User: How can a small helical binder cover a site where exposed hydrocarbon and methionine side chains lie among charged ones? The target is a hemerythrin-like domain-containing protein from Sphingobium.

Target sequence: MTDDIFRQHRVMIAAGEDLLATARRTPPARLEEIAQLRVRLAGLAMAHLKAEEETIVRPLMSSGRIDQIPGAAALIAECRAGHGAYSDHVRRWTLPAIDADRAGYAQALSQMLDQLRVMMEREERLLYWPALRLLGATPRETQAG

Starting minibinder: NLKEYKENLDDMSEFIKSFKPPAKDDDGDDDEVRKYYKDNIKFGKKILDVFLSIFEEYKELVKKDSKEKKKKKKKKKR

A model of the two together, with the target as the first chain:
């Protein structure tokens, strides 16, 4: 449940590493295989963004508690900028572009995954854990309990 | 697979349509919350376009491969 968003980070990185290994394969992998793994990674990213919003960001915003986590709003903005970089990466690396320059694609993908790992570690430490502690600390007297 | 991805696209589209501020509070002190929801809608539409482009590109590749295999089969038969 609450650890799903942490696990999703691990699964996304593993899927990214599978894609990177495939992009580096000798002899070259079929373009269809790369395309399929890109779809898989994108699907995992899509599910994760929804889960992150539902579990962390929306509850913090709707409860008015975002200010109680130092730097949370700035971190959310950094994460959205990072997704902009992912968007730019996808727009640059169409399937024909990948097929034309497998080594360049693999290098760009490796750099994006490194950036993703750094941002995921920051998210988990600076946003996820503080948010879950704060939201879980809601007084029980508000629940007819 | 493509069916699961299409379902995820549909779910994400509905999720973005559900973005709106929590309970209405018309004081101006909620500028950060208001900005968050506006930015979130804009971001959601942009990232959905990216996810859609990946889907459509893969779909097109699969269709192209199917057509090329049919053409090669006809050539070998003739």
């Amino acid at each position: 449940m609450t650890d799903d968003i942490f696990r999703q980070h691990r699964v996304m990185i593993a899927a990214g590493e599978d894609l990177l290994a495939t992009a580096r394969r000798t002899p070259p992998a079929r373009l269809e295989e790369i395309a399929q793994l890109r779809v898989r990674l994108a699907g995992l990213a899509m599910a994760h963004l929804k889960a992150e919003e539902e579990t962390i960001v929306r509850p913090l915003m709707s409860s008015g508690r975002i200010d109680q986590i130092p730097g949370a709003a700035a971190l959310i903005a950094e994460c959205r900028a990072g997704h902009g970089a992912y968007s730019d990466h996808v727009r640059r690396w169409t399937l024909p572009a990948i097929d034309a320059d497998r080594a360049g694609y693999a290098q760009a993908l490796s750099q994006m995954l490194d950036q993703l790992r750094v941002m995921m570690e920051r998210e988990e430490r600076l946003l996820y854990w503080p948010a879950l502690r704060l939201l879980g600390a809601t007084p029980r007297e508000t629940q007819a309990g | 697979n493509l069916k699961e991805y299409k379902e995820n696209l549909d779910d994400m589209s509905e999720f973005i349509k559900s973005f709106k501020p929590p309970a209405k509070d018309d004081d101006g002190d909620d500028d950060e919350v208001r900005k968050y929801y506006k930015d979130n809608i804009k971001f959601g539409k942009k990232i959905l376009d990216v996810f859609l482009s990946i889907f459509e590109e893969y779909k097109e590749l699969v269709k192209k491969d199917s057509k090329e295999k049919k053409k090669k089969k006809k050539k070998k038969k003739r």

Advisor: It has to bury nonpolar surface while leaving polar groups with partners or water. At the start, the binder's first helix gathers around target M46, while its second runs from target M61 past Y86 to R38. All structures and binding effects here are computed, and only experiments could confirm them.

User: The first trial mutates the binder: L to V at position 9, F to Y at 15, F to H at 19 and I to W at 54. What happens?

Advisor: It greatly underperforms the start in silico and has no reliable pose. Binder I54 sits against target R38, V39 and V90, where tryptophan may be too bulky, though any of these mutations could contribute. The start remains the template, the best design so far.

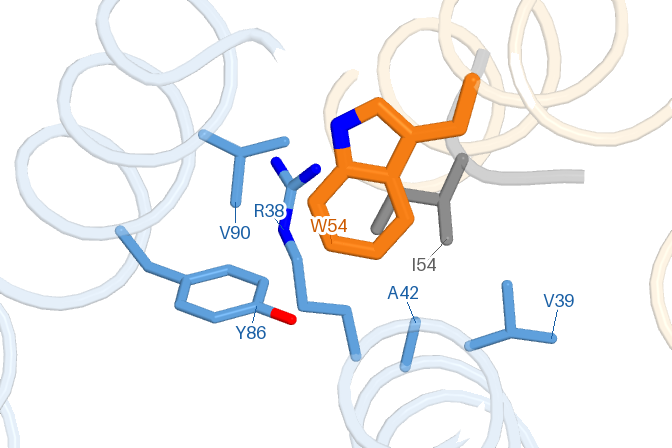
I to W at position 54 near target R38, V39 and V90, with the old side chain gray, the new orange and target residues blue. The close-ups each come from a single predicted structure, whose polar contacts are dashed; the text follows the consensus of the predictions, so the two can differ.

User: What about Y to F at position 5, M to V at 12, F to I at 19 and L to Y at 61?

Advisor: This set underperforms in silico. Binder F5 and V12 keep their partners, and Y61 adds a hydrogen bond to the backbone of target E32. Loop residue 19 loses target E53, a possible cost that this trial doesn't isolate.

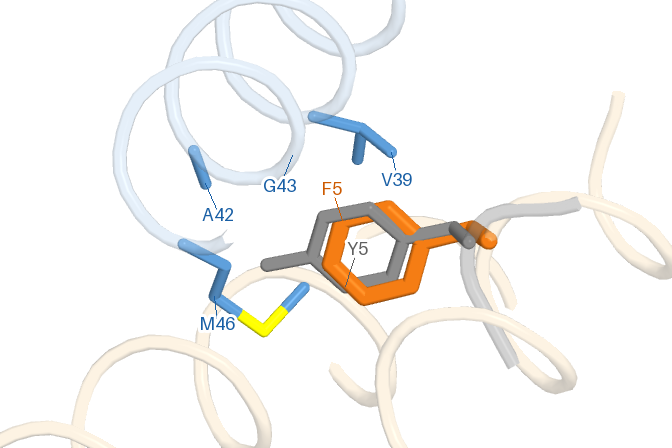
Y to F at position 5, beside target V39, A42, G43 and M46.

User: And V to L at position 33 with F to S at 43?

Advisor: The pair outperforms the template in silico, and both carry forward. In the second helix, the longer L33 rests on target M61, which valine only grazes. Binder S43 keeps target R80 and adds a hydrogen bond to H83. Either gain could explain the result.

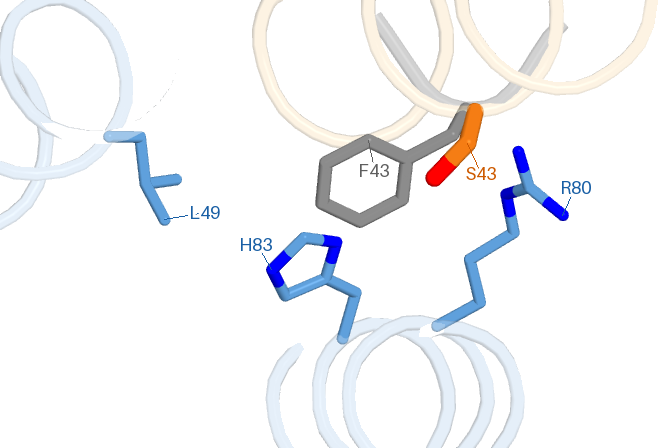
F to S at position 43, with target L49, R80 and H83.

User: How about N to R at position 1, F to H at 15, F to M at 51 and Y to L at 58?

Advisor: In silico, it underperforms by a wide margin. Position 1 has no stable partner either way, but binder 51 loses target A45, L49 and Y86, 15 retains only target K50, and 58 loses target V39. Thinner aromatic packing is a likely cause.

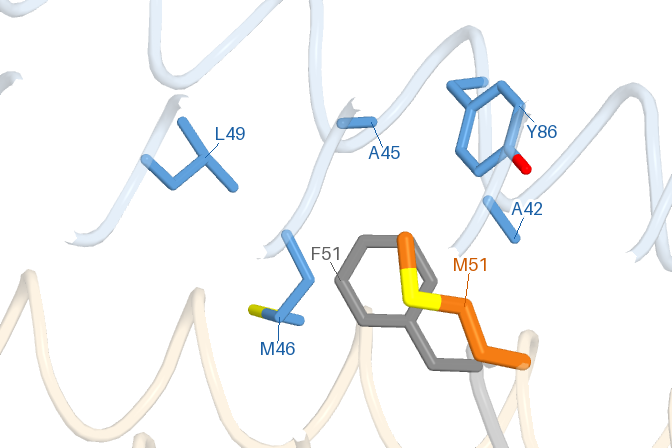
F to M at position 51, among target A42, M46, L49 and Y86.

User: What comes of I to V at position 47 and E to R at 57?

Advisor: The variant underperforms severely in silico, with no dependable placement. Binder E57 forms a salt bridge with target R38 and a hydrogen bond to the L95 backbone. Arginine would probably repel R38, although shortening binder I47 against target L49 and Y86 may also matter.

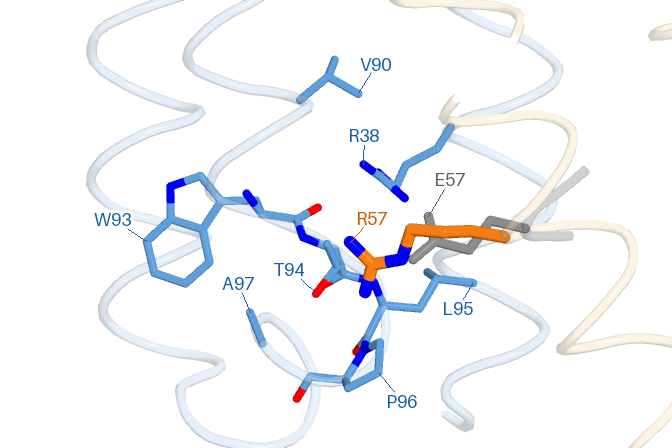
E to R at position 57, overlaid on the earlier pose near target R38 and L95.

User: And Y to F at position 36 with I to Y at 47?

Advisor: These underperform in silico. Without its hydroxyl, binder 36 cannot hydrogen-bond to target E53, and its backbone bond to target R80 also goes. Binder Y47 adds target H83, but Y5 loses target A42 and M46. The losses may outweigh the new packing.

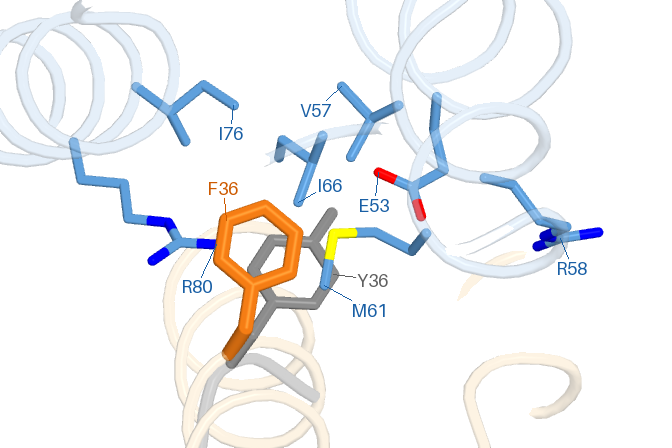
Y to F at position 36, near target E53, M61 and R80.

User: What do Y to K at position 5 and Y to F at 37 do?

Advisor: They underperform heavily in silico. Binder Y5 covers target V39, A42, G43 and M46, whereas lysine finds no lasting partner. The binder shifts, with F37 meeting target M46 as positions 8, 9 and 12 leave it. The ring at 5 may help seat the first helix.

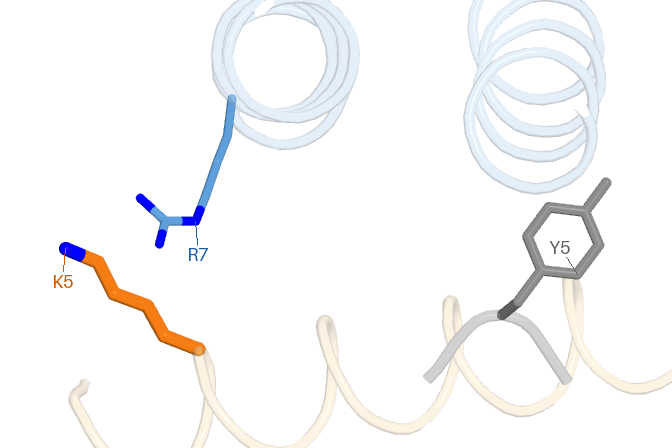
Y to K at position 5, with the old binder overlaid on the new pose and target R7 drawn.

User: How about Y to L at position 37 and V to A at 50?

Advisor: The result roughly matches the template in silico, so neither is kept. Binder 37 gives up only glancing contacts, and A50 still reaches target Y86, S87 and V90.

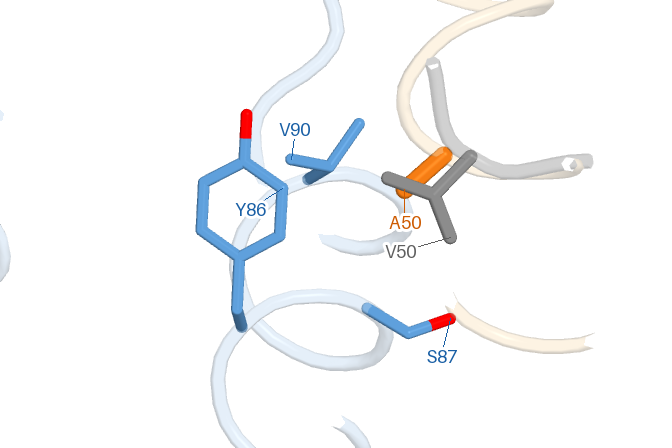
V to A at position 50, against target Y86, S87 and V90.

User: And L to M at position 33 with V to H at 50?

Advisor: This trial underperforms in silico. Binder M33 retains target M61. H50 hydrogen-bonds to target R91 and the S87 backbone but leaves Y86 and V90, suggesting that these bonds don't repay the lost packing.

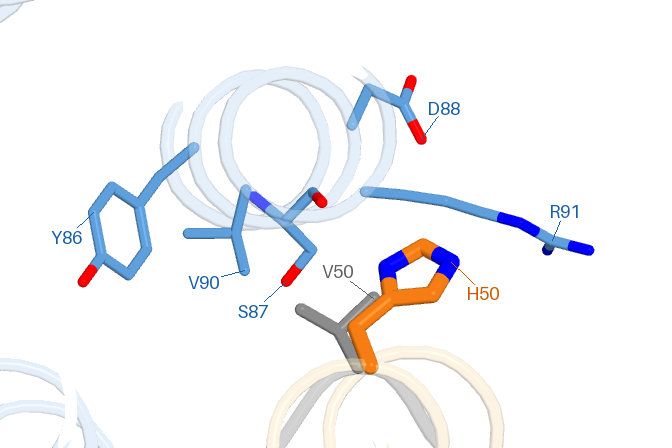
V to H at position 50, near target Y86, S87, V90 and R91.

User: What of F to Y at position 19, Y to A at 36, E to R at 57 and L to I at 61?

Advisor: Together they greatly underperform in silico, leaving the pose uncertain. Alanine removes the side chain that reaches target E53, V57 and M61, and arginine again replaces the partner of target R38. Both are plausible causes.

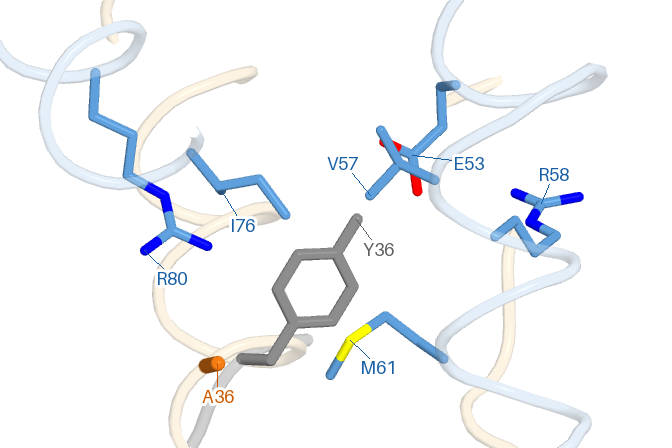
Y to A at position 36, overlaid on the earlier pose near target E53, V57 and M61.

User: And M to A at position 12, L to W at 33, Y to W at 36 and S to E at 43?

Advisor: The combination underperforms sharply in silico. Both tryptophans touch target M61, but the hydrogen bonds from binder 36 and 43 disappear, and binder Y5 loses most of its patch. Added bulk may disturb the fit.

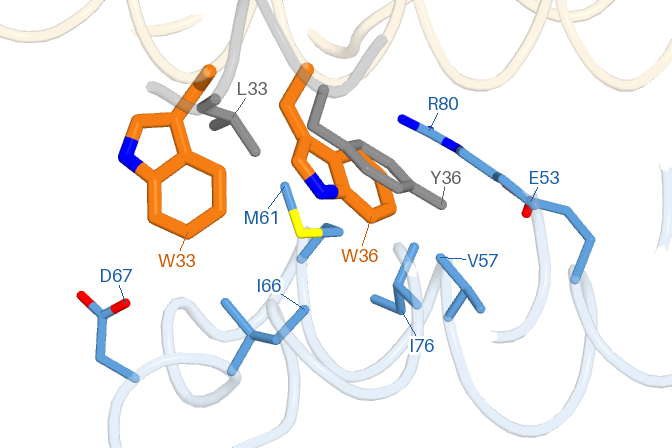
Y to W at position 36 and L to W at 33, around target V57, M61 and I66.

User: What about N to Q at position 40 and V to T at 50?

Advisor: This design outperforms the template in silico and replaces it. The longer Q40 keeps a hydrogen bond to target E53 and adds one to R80. Threonine, shaped like valine, preserves packing against target Y86, S87 and V90 while hydrogen-bonding to S87. Either or both may help.

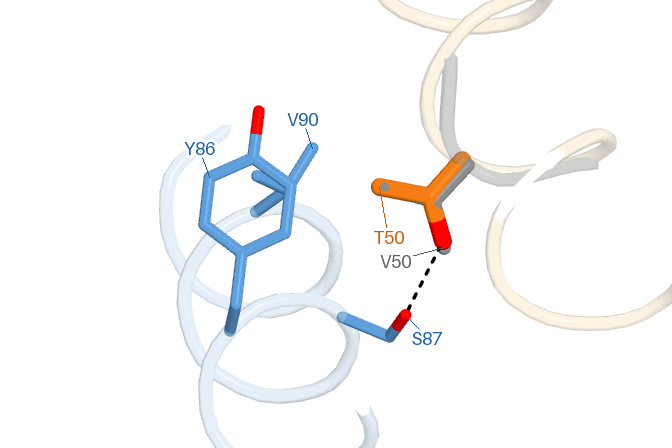
V to T at position 50, beside target Y86, S87 and V90.

User: And E to F at position 32 with K to H at 46?

Advisor: Performance is about level in silico, and the template stays. Binder F32 settles on target M61 and H46 on target S87, firming up marginal contacts without evident benefit.

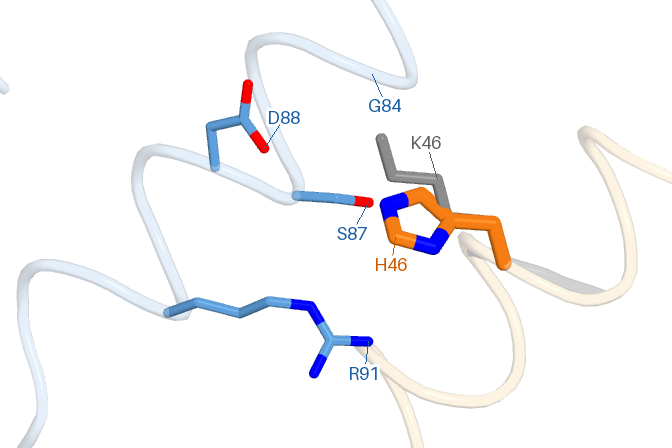
K to H at position 46, near target S87, D88 and R91.

User: How do N to M at position 8, M to H at 12, F to L at 19 and I to M at 47 fare?

Advisor: They outperform the template in silico and all carry forward. Binder M8 and H12 keep target M46 and add G43 and L49, respectively. Binder L19 loses target R58, M47 loses target L49, and Q40 loses its bond to target E53. Broader coverage around M46 may compensate, but no mutation is isolated.

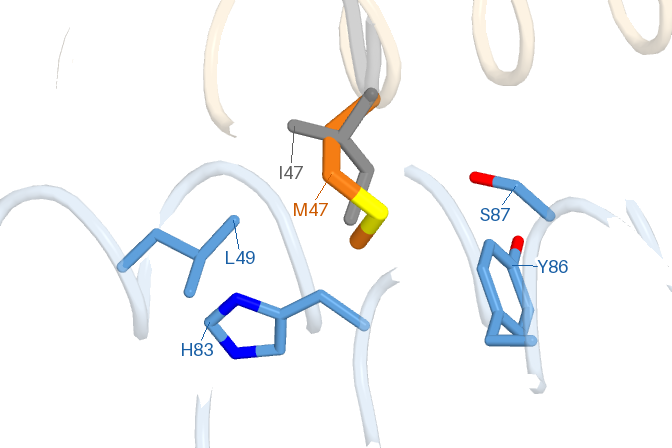
I to M at position 47, with target L49, H83 and Y86.

User: And F to S at position 15, I to L at 54, E to N at 57 and L to F at 61?

Advisor: In silico, this underperforms by a large margin. Binder F61 keeps its partners, but S15 only skims the target, L54 loses target V39, and N57 loses both the salt bridge to target R38 and the backbone bond. These losses probably add up.

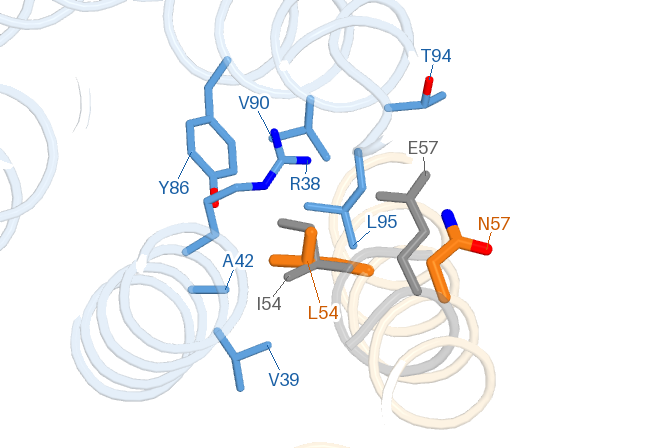
I to L at position 54 and E to N at 57, near target R38, V39 and L95.

User: What about L to V at position 9, Y to F at 37, F to Y at 51 and E to Y at 57?

Advisor: It underperforms drastically in silico, with no trustworthy pose to explain why. Binder Y51 might bury a hydroxyl among target A42, A45 and L49, and Y57 lacks the charge to pair with target R38.

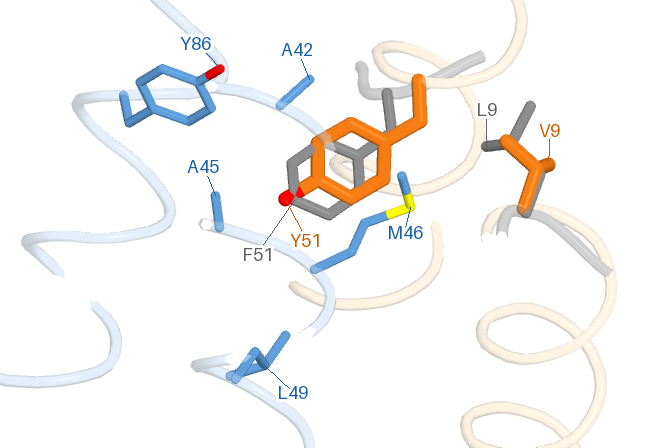
F to Y at position 51 and L to V at 9, near target A42, M46 and Y86.

User: Which design is best overall?

Advisor: The one combining trials 3, 12 and 14, which far outperforms the start in silico and has a confidently predicted interface.

Its sequence: NLKEYKEMLDDHSEFIKSLKPPAKDDDGDDDELRKYYKDQIKSGKKMLDTFLSIFEEYKELVKKDSKEKKKKKKKKKR

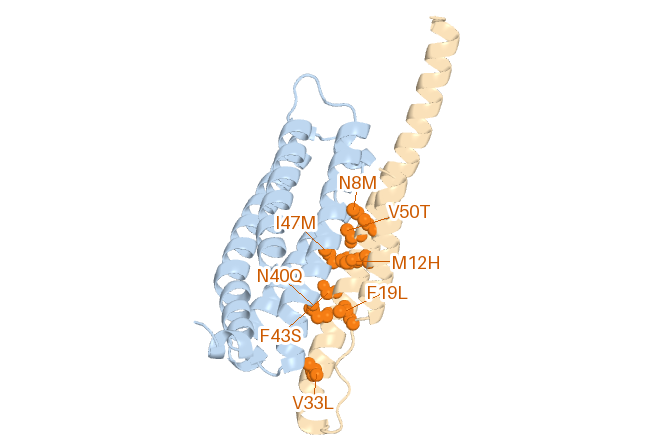
The final complex, with the target pale blue, the binder pale orange and side chains that differ from the start as orange spheres.

User: What does this target want from a binder?

Advisor: The predictions favor aromatic packing from binder Y5, F15, F51 and Y58 along the target helix bearing V39, M46 and L49, supported by M8, L9, H12 and I54. They also favor matched polar groups: binder E57 for target R38, Y36 for target E53 and Q40 for target R80. Leucine suits binder position 33 beside target M61, and small polar side chains suit 43 and 50, with T50 bonding to target S87.

They argue against removing the negative charge at binder 57, replacing those aromatics, or adding bulk at 50 or 54. Because the mutations come in groups, each positional preference remains an inference.